A lone histidine, set on a helix among charged and nonpolar side chains, marks the center of the site that this antibody Fv addresses on 50S ribosomal protein L30.

Target sequence: MKDLKTALKDGKVTIGTSRTLKFLKLGKLKKVYTAVNCPSEIKDDIKHYSNLNEIPLVELKENNEEVGILCKKTFFISVLGI

Starting antibody: VH: QVQLQQSRAELARPGASVKMSCKASGYTFTKDDIQWVKQRPGQALEWIGYIIPIAGNTKNNQKFKDKATLTADKSSSTAYMQLSSLTSDDSAVYYCARYGSRGSYWGQGTTLTVSS VL: DIVLTQSPAILSVTPGDSVSLSCRASQSISDYLHWYQQRSHESPRLLITYASRLASGIPSRFSGNGSGTDFTLNINSVETEDFGMYFCQQDSRLPLTFGGGTKLEIK

In silico complex, binder last:
């Protein structure tokens, strides 16, 4: 959570499923986060590639609406990366 | 409906090269990766590698590093595998499959026969 | 490379029997173990993901358990359509590897 707050302040957060999953597959993230209500298919892909690329996965307690608010966005966010 | 349609059976001579195709339909091609798997008759499956179509990057089994080359064409939603310097050990059925947690979509297989 | 050892190599049963197939990993793979069925002349078909999660469209007579190095596929009341090859596969570490398989055949 500290790492995510710092990255949000610095504007160094990858936001959204497609972009974050692409960077995760390429091994270009330090950490990946999923909202508690992240759809199971997406969560499975994130778990899969985070394990293969040895990138820490944090499952947030917040839902995708709350994550959107945390990121100061008007849309729901299921997946983030730093 | 998701489908992976593989190219027809190949007959090749030792020392030649072949290029097989795997055409995807029913989903956005760049959203999932494509893996390739070898199966010789009566033997277990061997993982060759996968390609990440959105970036063109691959992850390859070291055993196949100099044997198999994986590419993708986003415009035709088609993945390719080229096998080079063929020997009789390359005679097998080759499958493509969507790679990842959704991995229940396999192509029908392409049979390669290498004979003199 | 992570080696997956399946046993037995051949399992002969009568329809209606219940069976268990074993897969052992050479090192811990947590729950990154998946089970496939392959009937003669067909592509592999996913049965179980993450050791115990039944894949979509797979009958409930199939189940899986295990974690770490020891994994089991269970088939309750084998039906005639269940005969064929069964493979385990790991995706905990690259390269991805498959077990040698168990042939389920009619007694």
């Amino acid at each position: 959570m500290k790492d995510l707050k710092t990255a949000l302040k610095d504007g160094k957060v990858t936001i959204g499923t497609s972009r974050t999953l692409k960077f995760l597959k390429l091994g270009k993230l330090k950490k990946v986060y999923t909202a508690v209500n992240c759809p199971s298919e997406i969560k499975d892909d994130i778990k899969h590639y985070s394990n293969l690329n040895e990138i820490p996965l944090v499952e947030l307690k917040e839902n995708n609406e709350e994550v959107g608010i945390l990121c100061k966005k008007t849309f729901f966010i299921s997946v983030l990366g730093i | 409906q998701v489908q992976l349609q593989q190219s027809r059976a190949e007959l090749a001579r030792p020392g030649a090269s072949v290029k097989m195709s795997c055409k995807a339909s029913g989903y956005t091609f760049t959203k999932d990766d494509i893996q390739w798997v070898k199966q010789r008759p009566g033997q277990a499956l061997e993982w060759i590698g996968y390609i990440i179509p959105i970036a063109g990057n691959t992850k390859n089994n070291q055993k196949f590093k100099d044997k198999a080359t994986l590419t993708a064409d986003k415009s035709s939603s088609t993945a390719y595998m080229q096998l080079s310097s063929l020997t009789s050990d390359d005679s097998a059925v080759y499958y493509c499959a969507r790679y990842g947690s959704r991995g229940s979509y396999w192509g029908q297989g392409t049979t390669l026969t290498v004979s003199s | 490379d992570i080696v997956l050892t399946q046993s037995p190599a051949i399992l002969s049963v009568t329809p209606g029997d219940s069976v268990s197939l074993s897969c052992r990993a050479s090192q811990s793979i947590s729950d990154y173990l998946h089970w496939y069925q392959q009937r003669s002349h067909e592509s592999p078909r996913l049965l179980i993901t993450y050791a115990s999660r039944l894949a979509s469209g797979i009958p409930s007579r199939f189940s899986g358990n295990g974690s770490g190095t020891d994994f089991t596929l269970n088939i309750n009341s084998v039906e005639t359509e269940d005969f064929g090859m069964y493979f385990c596969q790991q995706d905990s570490r690259l390269p991805l590897t498959f077990g040698g398989g168990t042939k389920l055949e009619i007694k």

All structures and binding changes here are computed predictions, not laboratory measurements. The prefixes H: and L: mark the antibody's heavy and light chains, unprefixed residues belong to the target, and numbering is sequential along each chain. Each step mutates the working design, the best so far.

## Step 1: H:Ala55Asp

H:Ala55Asp replaces an alanine resting against Leu26. It is predicted to be harmful. No reliable pose emerges, though a carboxylate plausibly suits the neighboring leucine poorly.

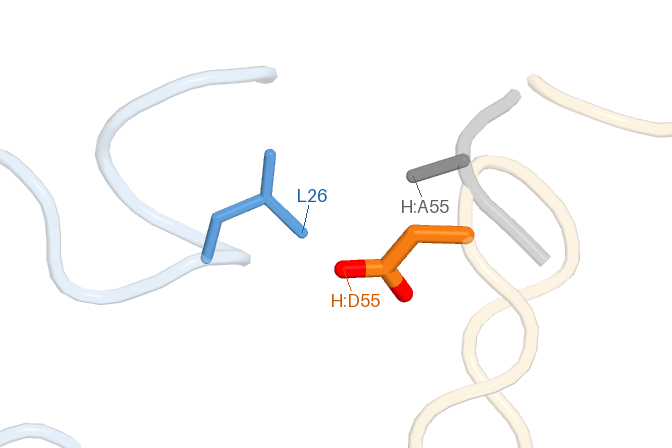
H:Ala55Asp beside Leu26, with the old side chain gray, the new one orange and the target blue. Dashes in these pictures mark polar contacts in a single prediction; the text goes by what most predictions agree on, which may be fewer bonds.

## Step 2: L:Tyr50Trp

L:Tyr50Trp enlarges a ring that lies against Lys47. Predicted to be helpful, it enters the working design. The indole reaches Asp44 and His48 as well as Lys47, and its broader surface probably outweighs the loss of H:Ser101's contact with Asp44.

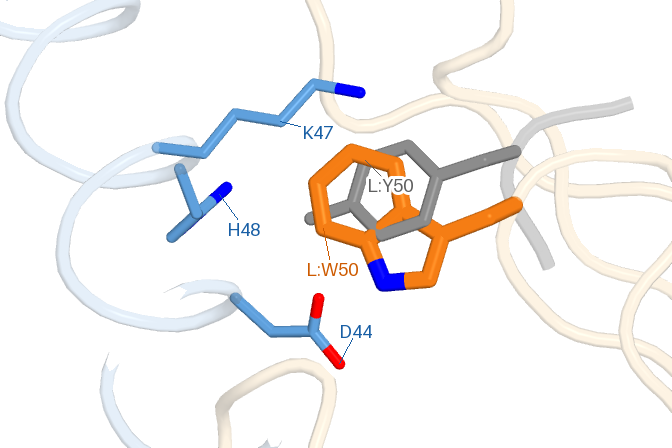
L:Tyr50Trp with Asp44, Lys47 and His48.

## Step 3: H:Tyr99Leu

H:Tyr99Leu removes a tyrosine that hydrogen-bonds to His48 and leans on His48 and Tyr49. The mutation is predicted to be harmless but brings no gain and is not kept. Leucine only grazes His48, yet the pose shifts, and new hydrogen bonds from CDR-H1 to His48 and Tyr49 may compensate.

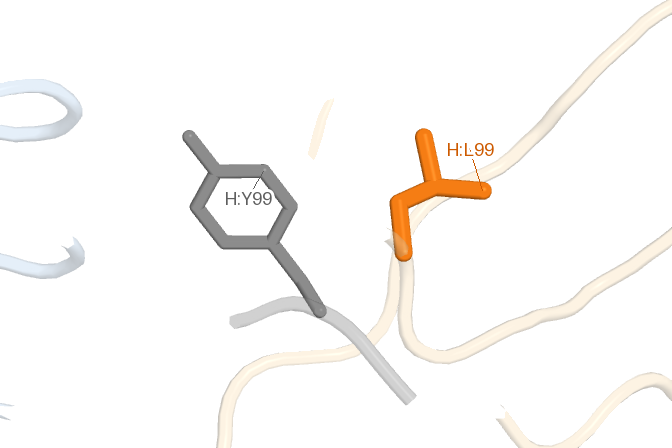
H:Tyr99Leu, with the old binder superposed on the new pose.

## Step 4: H:Tyr99Gly/L:Leu94Phe

H:Tyr99Gly/L:Leu94Phe strips away that same ring and enlarges a leucine touching Leu52. The pair is predicted to be harmful. Glycine makes no lasting contact, phenylalanine stays on Leu52, and H:Asp33 loses its salt bridge to Lys25. Either the vacated space or the added bulk could be responsible.

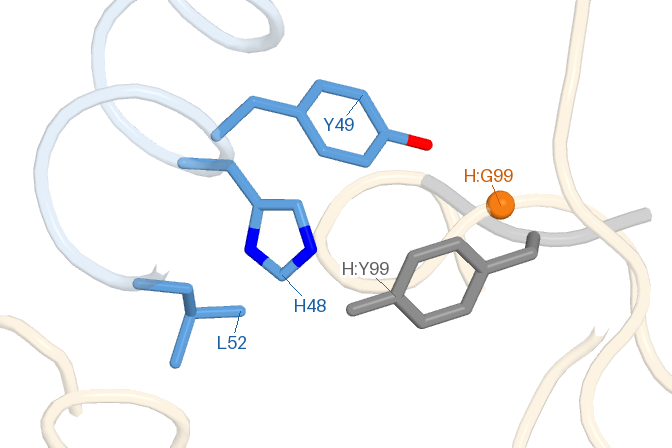
H:Tyr99Gly with His48, Tyr49 and Leu52.

## Step 5: L:Trp50Glu/L:Arg53Ile

L:Trp50Glu/L:Arg53Ile replaces the indole covering Asp44, Lys47 and His48, along with an arginine salt-bridged to Asp44. This is predicted to be very harmful. Neither new residue holds the target, and L:Asp31 and L:Tyr32 release Lys47. Lost packing and lost charge pairing probably contribute, in unknown shares.

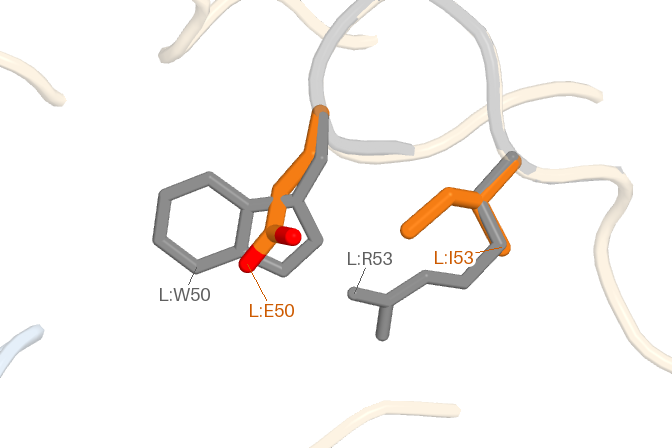
L:Trp50Glu/L:Arg53Ile, with the old binder superposed on the new pose.

## Step 6: L:Tyr32Asp/L:Leu94Phe

L:Tyr32Asp/L:Leu94Phe alters a tyrosine lying on Lys47 and Asn51 and the leucine on Leu52. The combination is predicted to be strongly harmful. Aspartate scarcely reaches the tyrosine's partners, phenylalanine retains Leu52, and the L:Ser92 backbone loses its hydrogen bond to Asn51. A looser fit around Asn51 may be the cause, but neither mutation is isolated.

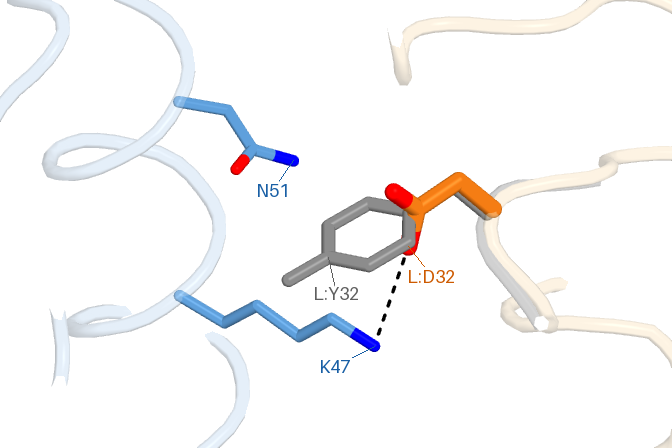
L:Tyr32Asp with Lys47 and Asn51, the old binder superposed on the new pose.

## Step 7: H:Ala55Gly/L:Asp91Arg

H:Ala55Gly/L:Asp91Arg trims the methyl beside Leu26 and reverses the charge of a residue that touches and hydrogen-bonds to His48. Together they are predicted to be helpful, and both are carried forward. Glycine merely brushes Leu26, while the arginine's backbone bonds to Asn51. In a shifted pose, H:Asp33 trades its Lys25 salt bridge for hydrogen bonds to His48 and Tyr49, and H:Asp32 escapes the like charge of Asp45. This rearrangement may explain the gain, which cannot be assigned to either mutation.

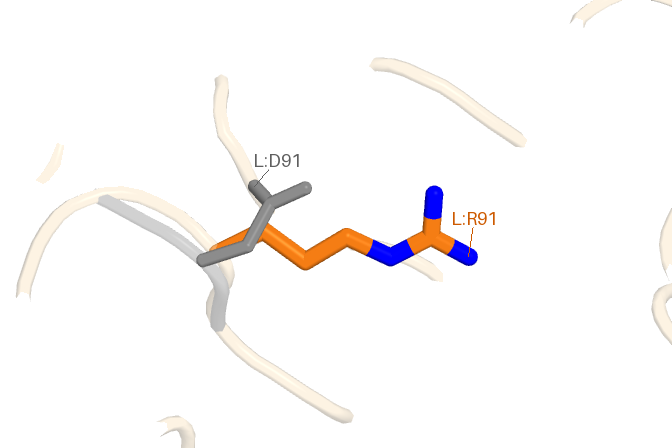
L:Asp91Arg, with the old binder superposed on the new pose.

## Step 8: L:Leu94Trp

L:Leu94Trp enlarges a leucine that now contacts both Leu52 and Glu54. It is predicted to be severely harmful. Tryptophan keeps only Leu52, and L:Trp50 loses a hydrogen bond to Asp44. Bulky rings seem to fit poorly here, consistent with both pairs containing L:Leu94Phe.

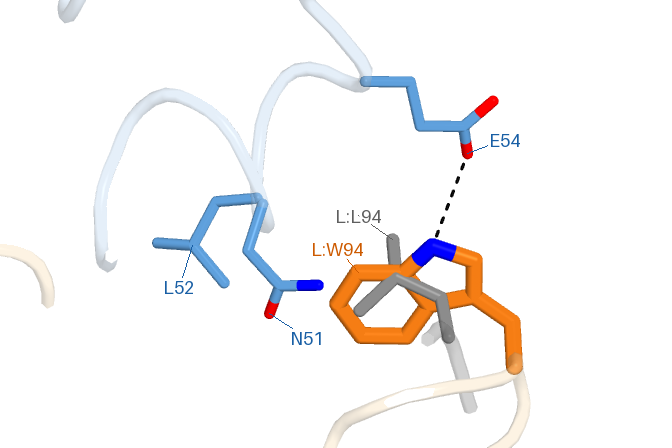
L:Leu94Trp with Asn51, Leu52 and Glu54.

## Step 9: H:Ile52Asp/H:Ser101Lys

H:Ile52Asp/H:Ser101Lys puts charges at positions touching Tyr49 and Glu41, respectively. The predicted effect is very harmful. Aspartate forms a salt bridge with Lys25, lysine hardly meets Glu41, and the pose moves, taking H:Asp33 off His48. The new charge pairing apparently cannot repay that loss.

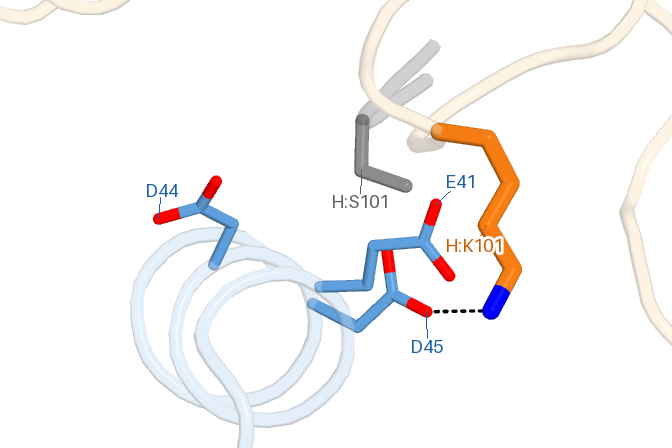
H:Ser101Lys with Glu41, Asp44 and Asp45.

## Step 10: H:Ile52Glu

H:Ile52Glu changes only the isoleucine against Tyr49. This too is predicted to be strongly harmful. Glutamate settles against Lys25, and in the altered pose H:Asp33 again leaves His48 for Lys25. An acid here probably draws the antibody out of its favored alignment.

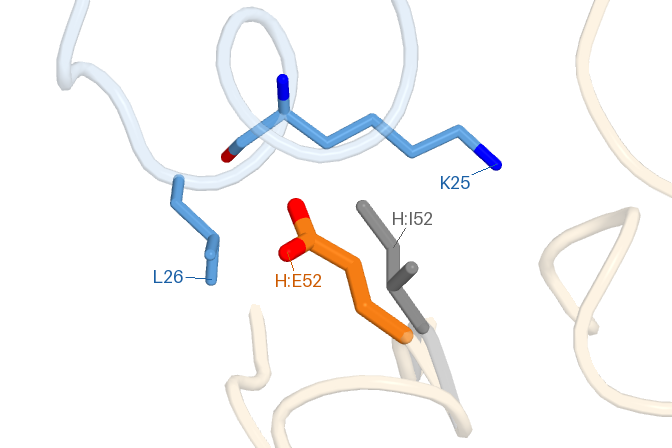
H:Ile52Glu with Lys25 and Leu26, the old binder superposed on the new pose.

## Step 11: H:Asp32Ser

H:Asp32Ser neutralizes an aspartate in marginal contact with Lys25 and Tyr49. The mutation is predicted to be helpful and joins the working design. Serine only skims Tyr49, while L:Arg91 gains a hydrogen bond to His48 and H:Ser101 leaves Glu41. Serine's own contacts do not explain the gain; shedding charge near an acidic stretch of helix might.

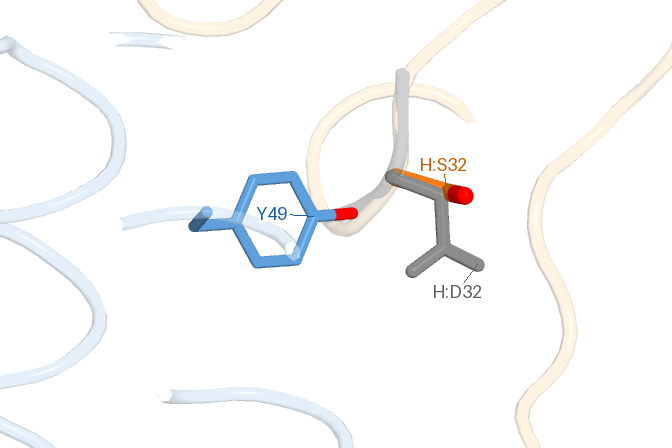
H:Asp32Ser beside Tyr49.

## Step 12: H:Asn57Phe/L:Leu94Asp

H:Asn57Phe/L:Leu94Asp replaces an amide hydrogen-bonded to Asn53 and the leucine against Leu52 and Glu54. The pair is predicted to be highly harmful. Phenylalanine touches Asn53 without bonding, aspartate disengages, and H:Tyr50 also loses its bond to Asn53. Broken hydrogen bonds and repulsion from Glu54 are both plausible causes.

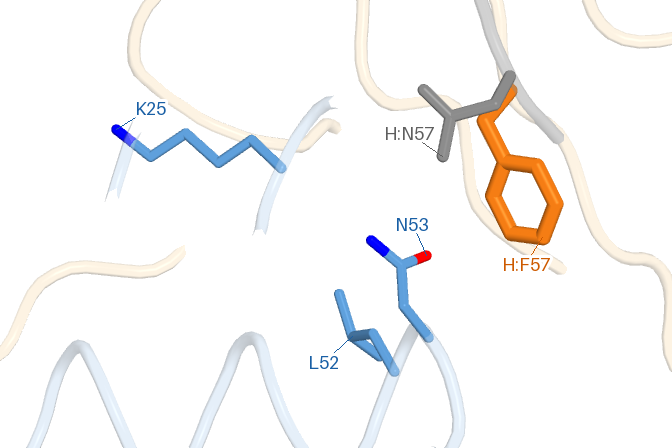
H:Asn57Phe with Lys25, Leu52 and Asn53.

## Step 13: H:Lys59Leu

H:Lys59Leu exchanges a lysine salt-bridged to Glu54 for a nonpolar residue. A strongly harmful effect is predicted. Leucine finds no stable partner, and although H:Asn57 gains a bond to the Lys25 backbone, H:Asp33 loses its packing against His48. The charge pair with Glu54 appears to be an important anchor.

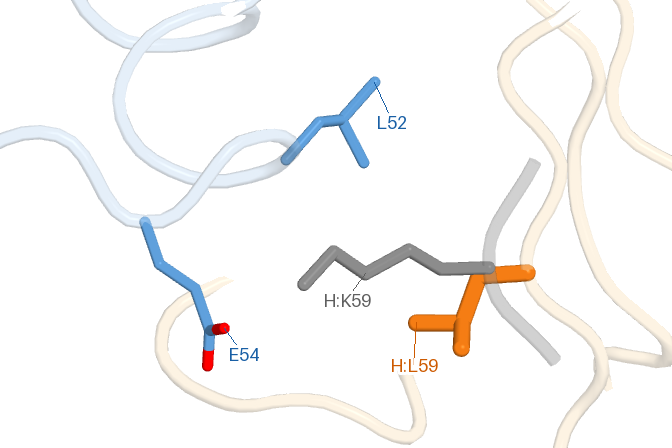
H:Lys59Leu with Leu52 and Glu54.

## Step 14: H:Gly55Thr

H:Gly55Thr adds a branched side chain where glycine just reaches Leu26. It is predicted to be harmful. Threonine sits against Leu26, but H:Ile52 and the H:Asp33 backbone release Tyr49, and H:Tyr50 loses its bond to Asn53. The added bulk probably unseats these neighbors.

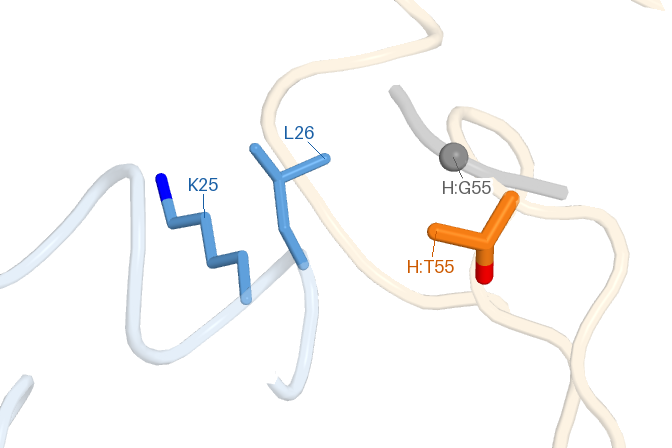
H:Gly55Thr with Lys25 and Leu26.

## Step 15: H:Tyr50Phe/L:Tyr32His

In H:Tyr50Phe/L:Tyr32His, the heavy-chain tyrosine being replaced covers Leu52 and hydrogen-bonds to its backbone and to Asn53; the light-chain one touches Lys47 and Asn51. Predicted to be harmless but no better, the pair is not adopted. Phenylalanine retains only the Leu52 packing, and histidine hydrogen-bonds to Asn51. The heavy-chain hydroxyl may be dispensable, or the mutations may offset each other.

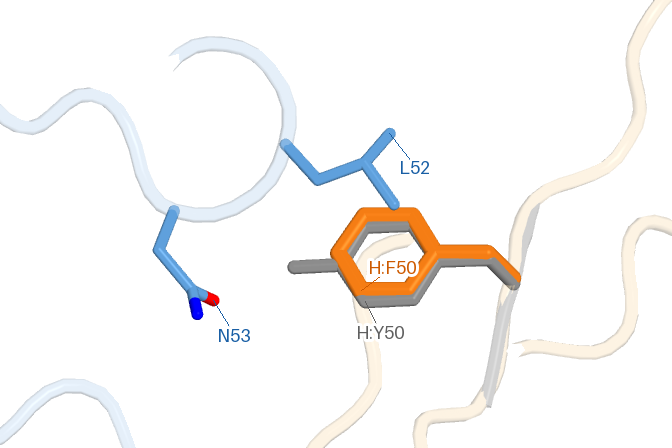
H:Tyr50Phe with Leu52 and Asn53.

## Step 16: H:Asn57Asp

H:Asn57Asp turns the amide bonded to Asn53 into an acid of similar size. This is predicted to be very harmful. Aspartate all but loses Asn53, and both the H:Tyr50 bond to Asn53 and the H:Lys59 bridge to Glu54 disappear. Negative charge likely disrupts this polar network.

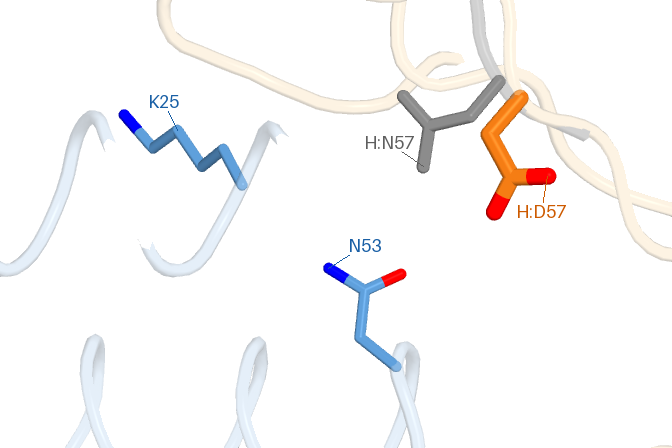
H:Asn57Asp with Lys25 and Asn53.

## Step 17: H:Tyr50Trp/H:Asn57Trp

H:Tyr50Trp/H:Asn57Trp enlarges the residues hydrogen-bonded to Asn53, the tyrosine also holding Leu52. The outcome is predicted to be severely harmful. H:Trp50 lies on Leu52 and Asn53 without hydrogen bonds, while H:Trp57 contacts Leu26 and Gly27 and bonds to the Leu26 backbone. Extra surface seems a poor substitute for the original polar fit.

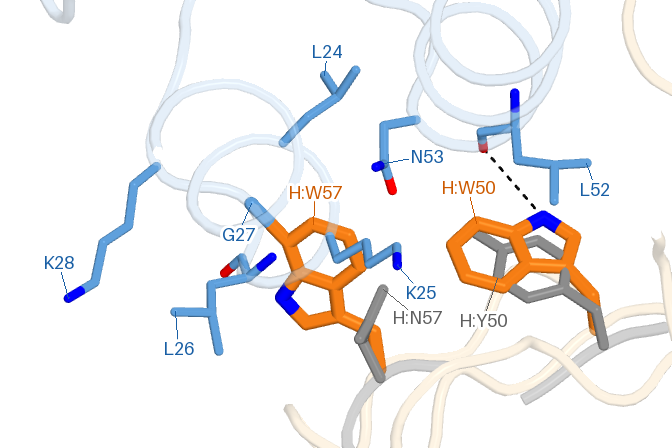
H:Tyr50Trp/H:Asn57Trp with Leu24 through Lys28, Leu52 and Asn53.

## Step 18: L:Tyr32Asn

L:Tyr32Asn shortens the side chain against Lys47 and Asn51. It is predicted to be harmless, an essentially neutral change that is not retained. Asparagine makes only glancing contact with Asn51, L:Asp31 loses its bridge to Lys47, and L:Arg91 loses its bond to His48. The contacts do not explain this tolerance.

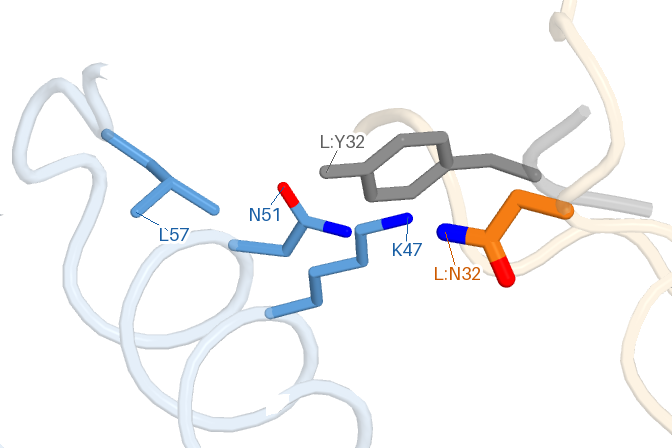
L:Tyr32Asn with Lys47, Asn51 and Leu57.

## The final design and the target's preferences

The best design carries H:Asp32Ser/H:Ala55Gly/L:Tyr50Trp/L:Asp91Arg. Its interface is confidently modelled, and it is predicted to bind far better than the starting antibody.

Final sequence: VH: QVQLQQSRAELARPGASVKMSCKASGYTFTKSDIQWVKQRPGQALEWIGYIIPIGGNTKNNQKFKDKATLTADKSSSTAYMQLSSLTSDDSAVYYCARYGSRGSYWGQGTTLTVSS VL: DIVLTQSPAILSVTPGDSVSLSCRASQSISDYLHWYQQRSHESPRLLITWASRLASGIPSRFSGNGSGTDFTLNINSVETEDFGMYFCQQRSRLPLTFGGGTKLEIK

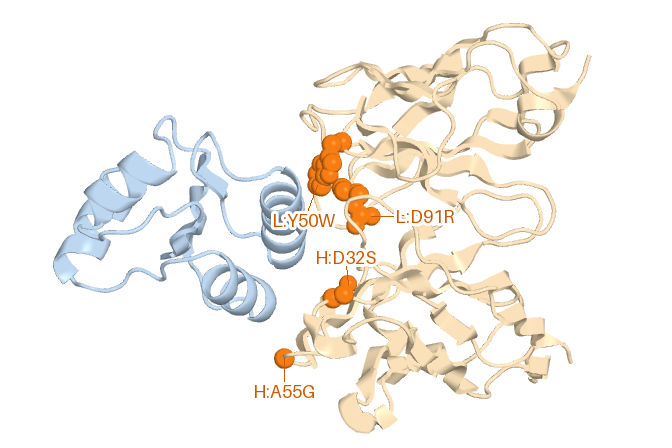
The final complex, with the target pale blue, the binder pale orange and the mutated side chains as orange spheres.

At the center, the predictions favor H:Asp33 hydrogen-bonded to His48 and Tyr49, supported by nonpolar H:Ile52 and neutral H:Ser32. This pose arrives with H:Gly55 and L:Arg91 together. On one flank, they favor a broad aromatic, L:Trp50, over Asp44 and Lys47, with positive L:Arg53 alongside. On the other, they favor a neutral amide, H:Asn57, for Asn53, a cation, H:Lys59, for Glu54, and a medium-sized aliphatic, L:Leu94, for Leu52.

H:Tyr99 and L:Tyr32 are less demanding, tolerating leucine and asparagine, respectively. The predictions disfavor acids in place of H:Ile52 or H:Asn57, aspartate or threonine in place of H:Gly55, bulky rings in place of L:Leu94, and loss of the positive charge facing Glu54.